Redesigning a minibinder for a phage tail protein

The starting design is a 79-residue minibinder modelled with its first and third helices against a mostly helical face of the target, a phage tail protein from Microbacteriaceae (possibly one domain of it). All structures and binding changes here come from computer predictions, and none is measured.

Target: MSGRISLLVSRDMRVLVEAVRSLDPEVRKQLRAHTKQVAQPLWKDELAQHTGTRLQNRVLTDTARVSVTDMQITLKTAQVGKVSSGAKASQLAGPAEFGMSPSKTVTQRSRRGRQYTRRMGNVFGPPRRKGYVFFPTVRAAIPRVASLWWQTAYRTIAETIEKAGN

Starting design: SELKKILRKIKKARELYEEVLDAYEKGDDVDYDKYIKKAEKLKKETEDYEKKGGKYGKLLGDMMDFLLEMIKMMKEMQQ

Predicted starting complex, target first:
């Protein structure tokens, strides 16, 4: 992992977006707008529920973003940002999310580009294969966003049927 | 009408999804393969609408695919 954590949600939800694209430009527009209006607050709320330390907040939660385009939704974290030591959020994302043995060291770069090794294991918490913040949030949020998309699609189709007189 | 029949199938798919979502959120030991089989059966029941229903039939088919993919994803994330 290149020090970046992202989940391209559109890969999991592309079928729904593609399904409504051929039906009605207004339905597609509504789904995109709904995603923008609802997904960001939902994402933020779920992240807050899974954030337990100041480091997790600085590296993973504060840096979390939702990107919505015509064909995809991307959940990202740690793309930009630095902690007080000057280390980039992208460099700390892995251990912040998955933990680290207390005895392990982390290679870091100074602002002048020199590499050095630091013992940082106890700052990140013990190893956790399923993740501390981002991936637990994804597991909680994506199925709920999909539920909202089902509800939106159903409502829009029902309204379309009423307008057509069927 | 055919459109109302399609809408009823979409409702059934949504109800199945909500049932799986409730089980997923509880975190209990869930037999996801049972739900996958139910989704596959529902998709098979909708194949005639997919072929004959024009754009709404195609939409129904795509929503059935989405249902199945979401259940599989919940199974994978739970493990």
């Amino acid at each position: 992992m290149s020090g970046r954590i992202s989940l391209l949600v559109s890969r999991d939800m592309r079928v729904l977006v593609e399904a409504v694209r051929s039906l009605d430009p207004e339905v597609r527009k509504q789904l995109r707008a709904h995603t923008k209006q609802v997904a960001q607050p939902l994402w933020k709320d779920e992240l807050a529920q899974h954030t337990g330390t100041r480091l997790q907040n600085r590296v993973l939660t504060d840096t979390a973003r939702v990107s919505v385009t015509d064909m995809q939704i991307t959940l990202k974290t740690a793309q930009v940002g630095k902690v007080s030591s000057g280390a980039k959020a992208s460099q700390l994302a892995g251990p912040a999310e998955f933990g680290m043995s207390p005895s392990k060291t982390v290679t870091q770069r100074s602002r002048r580009g020199r590499q050095y090794t630091r013992r940082m294991g106890n700052v990140f918490g013990p190893p956790r294969r399923k993740g501390y913040v981002f991936f637990p949030t994804v597991r909680a949020a994506i199925p709920r966003v999909a539920s909202l998309w089902w509800q939106t699609a159903y409502r829009t189709i029902a309204e379309t049927i009423e307008k057509a007189g069927n | 009408s055919e459109l109302k029949k399609i809408l009823r199938k979409i409702k059934k798919a949504r109800e199945l999804y909500e049932e799986v979502l409730d089980a997923y959120e509880k975190g209990d030991d869930v037999d996801y393969d049972k739900y996958i089989k139910k989704a596959e059966k529902l998709k098979k029941e909708t194949e005639d609408y997919e072929k004959k229903g024009g754009k709404y039939g195609k939409l129904l088919g795509d929503m059935m695919d989405f249902l199945l993919e979401m259940i599989k994803m919940m199974k994978e994330m739970q493990q």

The binder's first helix runs along the target from Arg139 to Asn166. Its third helix shares part of that stretch, notably Trp150, and also covers the target's Asp12 to Leu23. Each round mutates the best design so far and is compared with it.

The binder's Arg14, in the first helix, rests against the target's Trp150. Could R14N weaken the interaction? Unlikely; it is predicted to strengthen it, and the mutation is kept. Asn14 hydrogen-bonds to the target's Trp150 and Gln151 and touches Tyr154. Its short amide probably reaches polar partners that the long arginine misses.

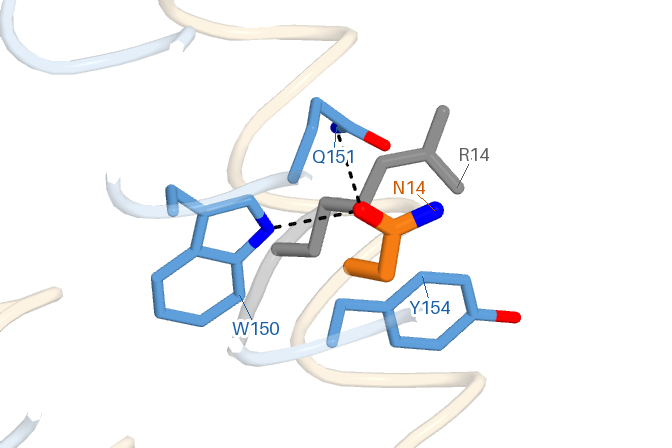
R14N beside the target's Trp150, Gln151 and Tyr154, with the old side chain gray, the new one orange and target residues blue. The close-ups each come from a single predicted structure, whose polar contacts are dashed; a bond that most other predictions lack is treated as absent in the text.

Farther along that helix, Tyr24 touches the target's Pro143 and hydrogen-bonds to the backbone of Arg139. What does Y24F do? It leaves predicted binding essentially unchanged and is not kept. The ring still meets Pro143, so the lost hydroxyl bond seems dispensable.

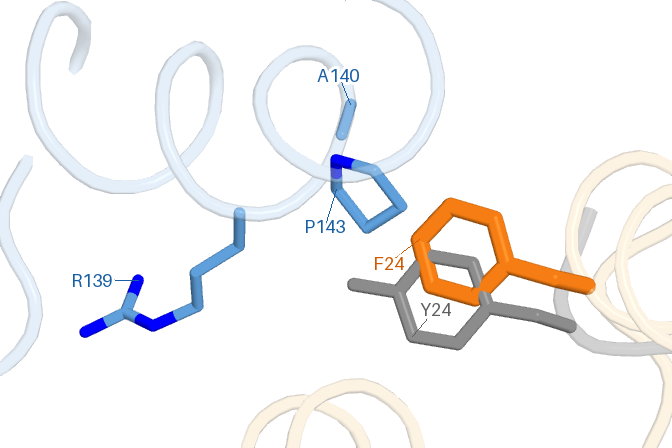
Y24F with the target's Arg139, Ala140 and Pro143.

In the binder's third helix, Tyr56 contacts the target's Thr160 and Ile161, while Met63 contacts Trp150, Tyr154 and Ile157. After Y56Q/M63H, how well does it bind? Probably far less well, and the pair is dropped. No reliable arrangement of the complex emerges, so new contacts cannot be read. Polar groups may suit this largely nonpolar surface poorly, but neither mutation can be singled out.

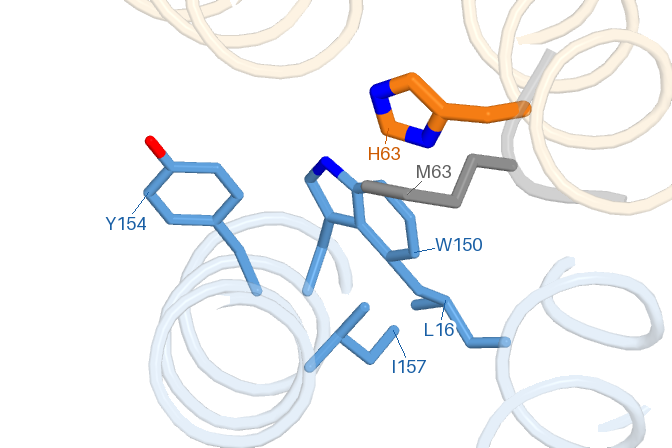
M63H with the target's Leu16, Trp150, Tyr154 and Ile157.

Gln78, near the end of the third helix, has no steady contact with the target. Does Q78P improve recognition? No, predicted recognition worsens, and glutamine stays. Pro78 only grazes the target's Arg139, and the binder's Met77 loses Pro143. Proline cannot donate a backbone hydrogen bond, so it may distort the helix end and displace its neighbor.

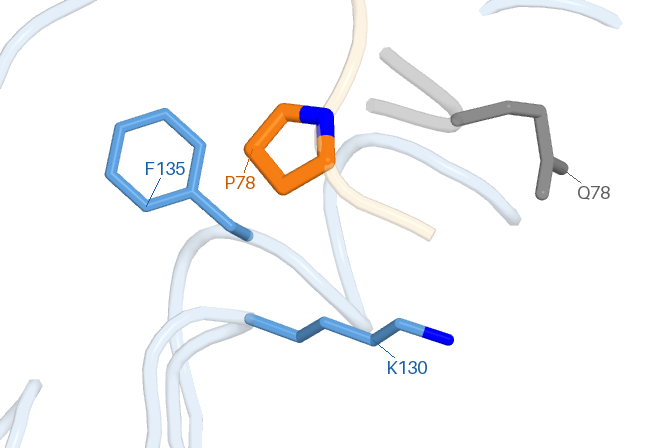
Q78P near the target's Lys130 and Phe135, with the old binder laid onto the new pose.

The first helix's Tyr17 lies against the target's Ser147 and Trp150 and hydrogen-bonds to the Ser147 backbone. Would Y17E make a better or a worse binder? Neither; it is predicted to be comparable and is set aside. Glu17 touches the same residues and hydrogen-bonds to Ser147 and Gln151. This partly polar spot apparently accepts a carboxylate as readily as a ring.

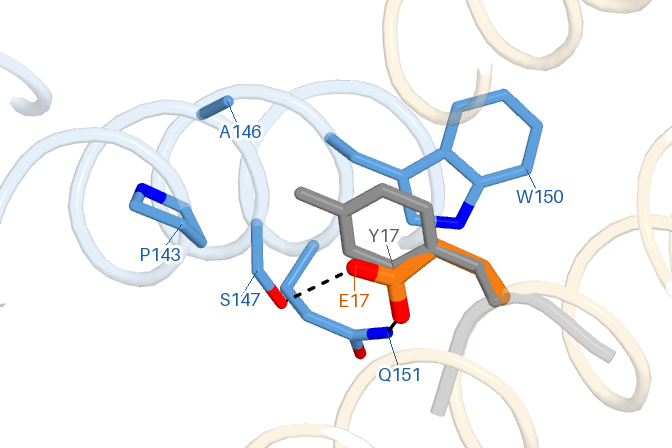
Y17E with the target's Pro143, Ala146, Ser147, Trp150 and Gln151.

The binder's Leu21, in the first helix, touches the target's Pro143, and Glu69, in the third, sits against the like-charged Asp12. Could L21F/E69V weaken the interaction? Unlikely; modelled binding strengthens, and both mutations carry forward. The binder shifts, with Phe21 meeting the target's Ser147 and Val69 settling against Val15, Leu16 and Ala19. Asn14 loses its bond to the target's Gln151 but keeps the one to Trp150. Trading charge repulsion for nonpolar contact is a plausible reason for the gain, though neither mutation is tested alone.

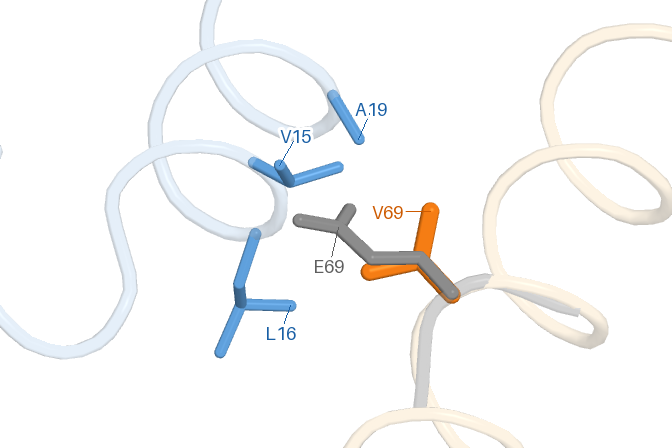
E69V with the target's Val15, Leu16 and Ala19, the old binder laid onto the new pose.

Asn14 now bonds to the target's Trp150 and touches Tyr154, while the third helix's Met70 contacts Ala146 and Trp150. What does N14F/M70I do to binding? It is predicted to impair it severely and is discarded. The complex has no dependable placement. Phenylalanine adds bulk and cannot make the amide's hydrogen bond, and isoleucine is stiffer than methionine, so this round alone cannot identify the cause.

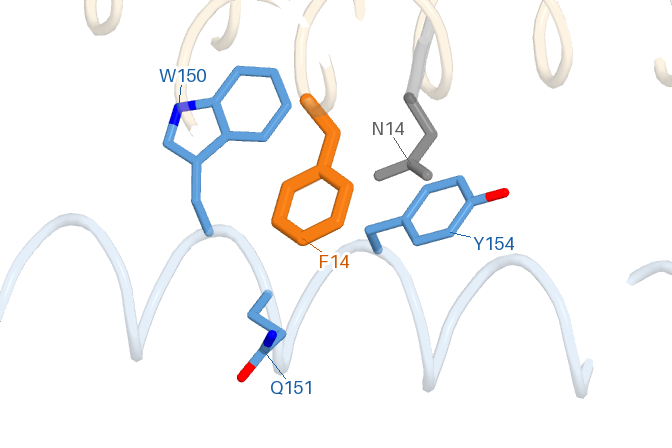
N14F with the target's Trp150, Gln151 and Tyr154.

At opposite ends of the first helix, Leu3 touches the target's Ala164 and Tyr24 touches Pro143. After L3W/Y24L, how well does the design bind? Probably about as well as before, so neither is adopted. Trp3 reaches the target's Ile161 and Gly165, and Leu24 keeps Pro143. These edges of the interface seem to tolerate different side-chain sizes.

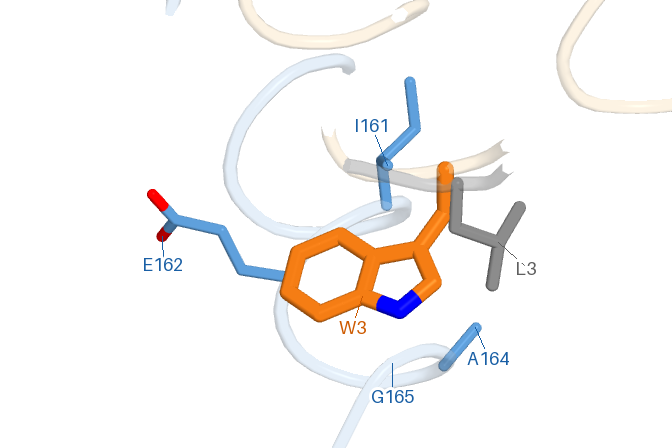
L3W with the target's Ile161, Glu162, Ala164 and Gly165.

The binder's Tyr17 now hydrogen-bonds to the target's Ser147 and touches Trp150, while Phe21 leans on Ser147. Does Y17M/F21H improve recognition? No; predicted recognition is about the same, and the pair is left behind. Met17 retains the Trp150 contact, and His21 only brushes Ser147. Close contact with that serine appears to matter little.

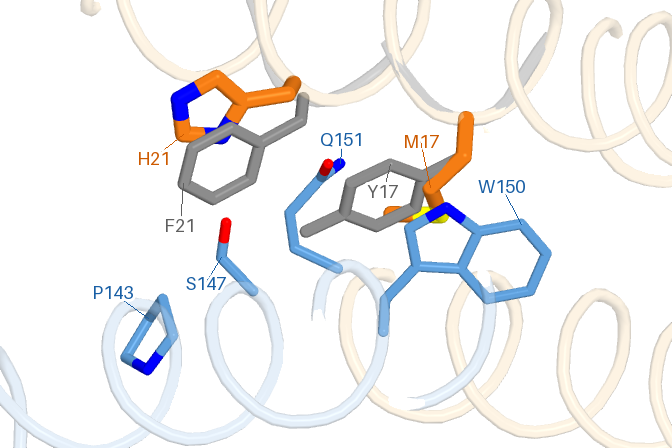
Y17M/F21H with the target's Pro143, Ser147, Trp150 and Gln151.

In the third helix, Tyr56 now meets the target's Ile161 and Ala164, and Asp62 meets Leu23. Is the binder better or worse with Y56R/D62E? Neither; computed binding stays comparable, and the pair is not kept. Arg56 touches the target's Ile161 and Gly165 and bonds to the Ile161 backbone. Glu62 keeps Leu23 and bonds to the backbone of the target's Asp24. Position 56 evidently can be polar, which hints that M63H was the more damaging partner of Y56Q.

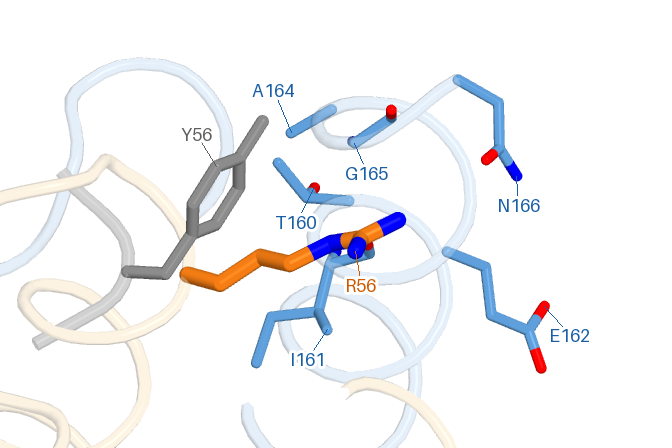
Y56R with the target's Thr160, Ile161, Glu162, Ala164, Gly165 and Asn166.

Lys34, in the binder's second helix, makes no lasting target contact. Could K34A weaken the interaction? Unlikely; predicted binding stays similar, and lysine is retained. Alanine makes no steady contact either, as suits a position away from the interface.

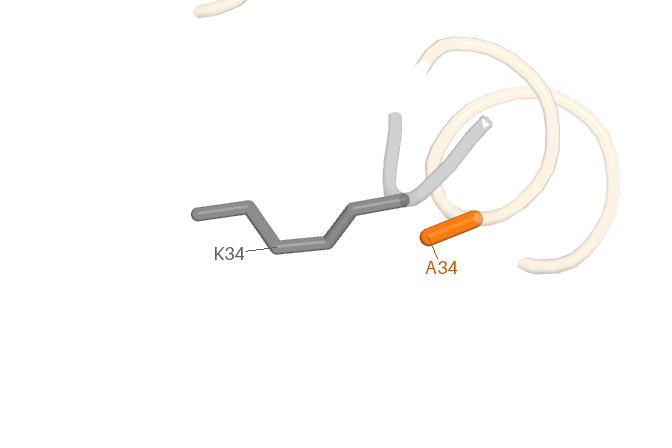
K34A, with no target residue close enough to be drawn.

The third helix's Phe66 contacts the target's Leu16, Val20, Trp149, Trp150 and Ala153, while Met73 contacts Leu16 and Ala146. What does F66L/M73L do? It enhances predicted binding, and both mutations are kept. Leu66 retains only Trp150, and Leu73 meets the target's Asp12 and Ile142. Elsewhere, the binder's Ala13 gains Trp150, Met63 gains Ala153 and Met70 gains Leu16. A smaller side chain at 66 may let its neighbors settle closer, but the credit belongs to the pair.

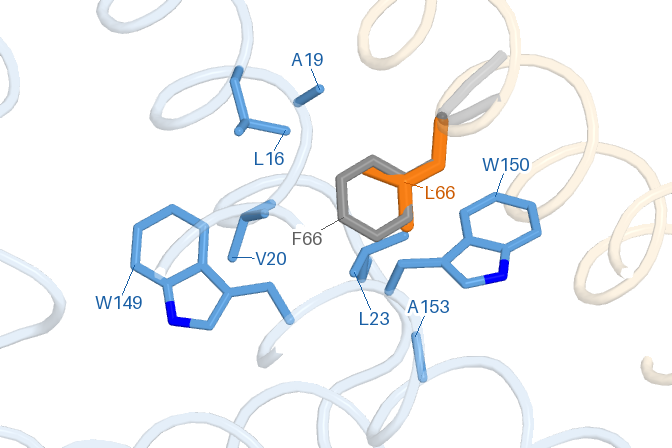
F66L with the target's Leu16, Ala19, Val20, Leu23, Trp149, Trp150 and Ala153.

In this design, the binder's Tyr17 touches just the target's Trp150. After Y17F, how well does it bind? Probably about as well as before, and tyrosine stays. Phe17 contacts both Trp150 and Ser147. Every residue tried here reaches Trp150, which may explain the position's tolerance.

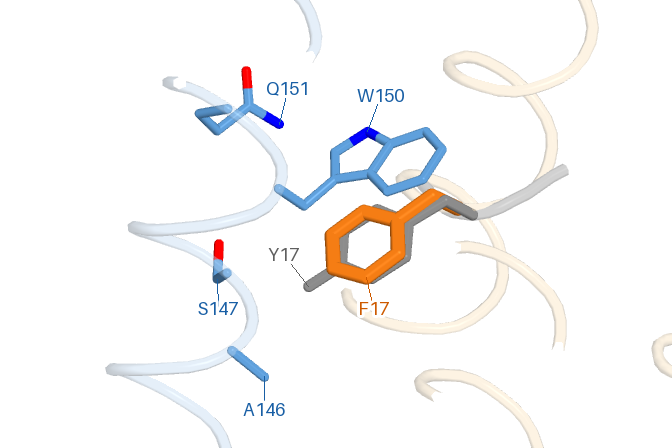
Y17F with the target's Ala146, Ser147, Trp150 and Gln151.

Lys11, in the first helix, lies against the target's Tyr154 and forms a salt bridge with Glu162, while Leu67, in the third, touches Trp150. Does K11P/L67W improve recognition? No, predicted recognition worsens sharply, and the pair is dropped. Pro11 loses the salt bridge and hardly reaches Tyr154, while Trp67 still meets Trp150. A proline within the helix is a likely culprit, although crowding by tryptophan could contribute.

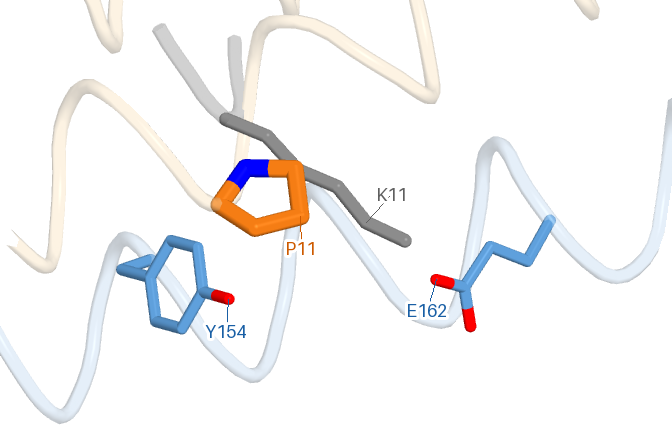
K11P with the target's Tyr154 and Glu162.

The binder's Met70 now contacts the target's Leu16, Ala146 and Trp150. Does M70I alone make a better or a worse binder? Neither; it is predicted to be comparable and is not adopted. Ile70 gives up Leu16 but keeps the others, apparently enough nonpolar contact. This points to N14F as the problem in the earlier pair, though the surrounding design has since changed.

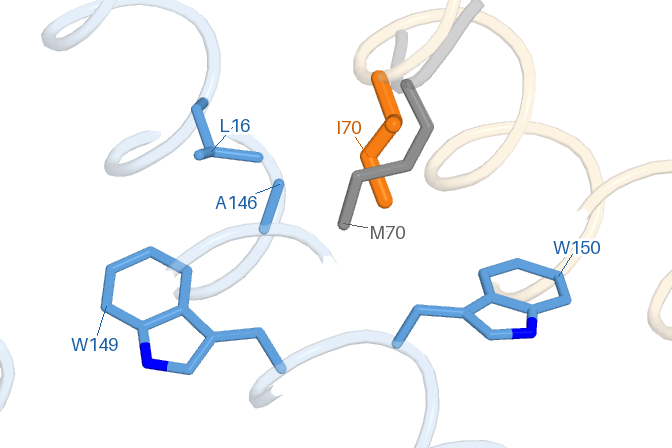
M70I with the target's Leu16, Ala146, Trp149 and Trp150.

Toward the end of the third helix, Met77 touches the target's Arg139 and Ile142. Could M77F weaken the interaction? Unlikely; modelled binding stays similar, and methionine remains. Phe77 adds the target's Asp12 and Pro143, while the binder's Ala13 loses Trp150. Extra contact at the edge may merely offset a loss near the center.

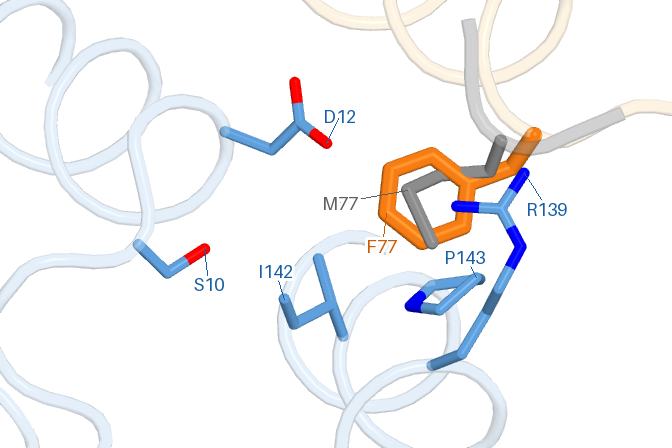
M77F with the target's Ser10, Asp12, Arg139, Ile142 and Pro143.

The binder's Asn14 still hydrogen-bonds to the target's Trp150 and touches Tyr154. What does N14V do to binding? It is predicted to impair it greatly, and asparagine stays. Val14 keeps Tyr154 but cannot make the hydrogen bond, and the binder's Lys11 loses Tyr154. Valine is small, so bulk alone is an unlikely explanation. Since asparagine also outperforms arginine, the site appears to favor a short polar group placed to bond with Trp150.

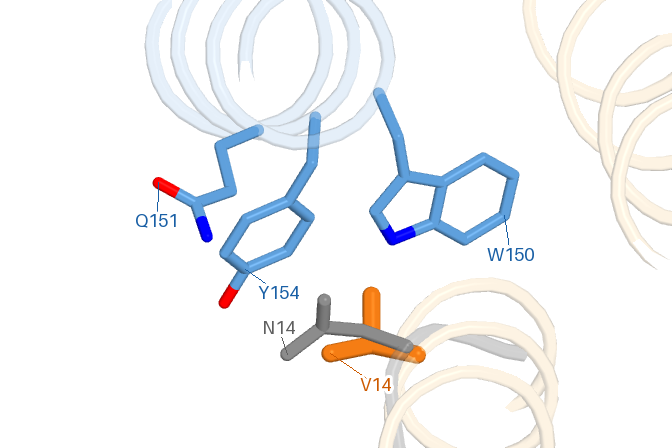
N14V with the target's Trp150, Gln151 and Tyr154.

The best design overall carries R14N/L21F/E69V/F66L/M73L. It is predicted to bind far better than the starting design, with a confidently modelled interface.

Final design: SELKKILRKIKKANELYEEVFDAYEKGDDVDYDKYIKKAEKLKKETEDYEKKGGKYGKLLGDMMDLLLVMIKLMKEMQQ

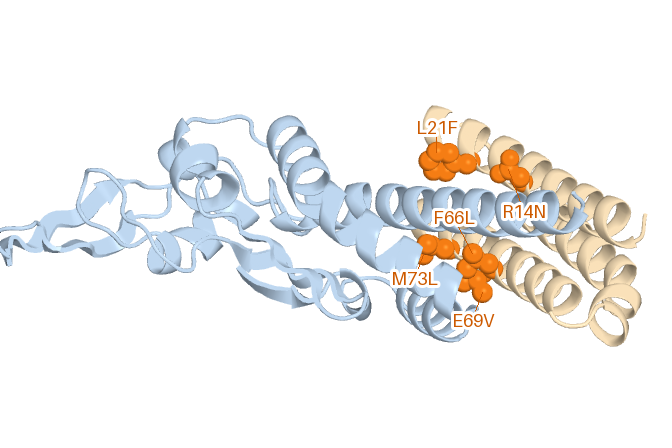
The whole final complex, with the target pale blue, the binder pale orange and side chains that differ from the start as orange spheres.

What does this target want from a binder? The predictions favor a largely nonpolar face built around the target's Trp150, with asparagine at binder position 14 supplying a hydrogen bond to it. The binder's Ala13, Tyr17, Met63, Leu66, Leu67 and Met70 surround that tryptophan, and medium-sized nonpolar side chains suit the third-helix positions among them. The binder's Leu7 and Ile10 extend the contact along the target's Tyr154 to Ile161, and Lys11 pairs with Glu162. Valine at 69 suits the target's Val15 and Leu16, and leucine at 73 suits Ile142, although each arrives alongside another mutation.

Binder positions 3, 17, 21, 24, 56, 62 and 77 accept substitutions with little predicted change, and added bulk at 3 or 77 brings no clear gain. The predictions argue against a nonpolar residue at 14 and proline in the contacting helices. More tentatively, because the evidence comes from paired mutations, they also disfavor a polar residue at 63 and a negative charge at 69, near the target's Asp12.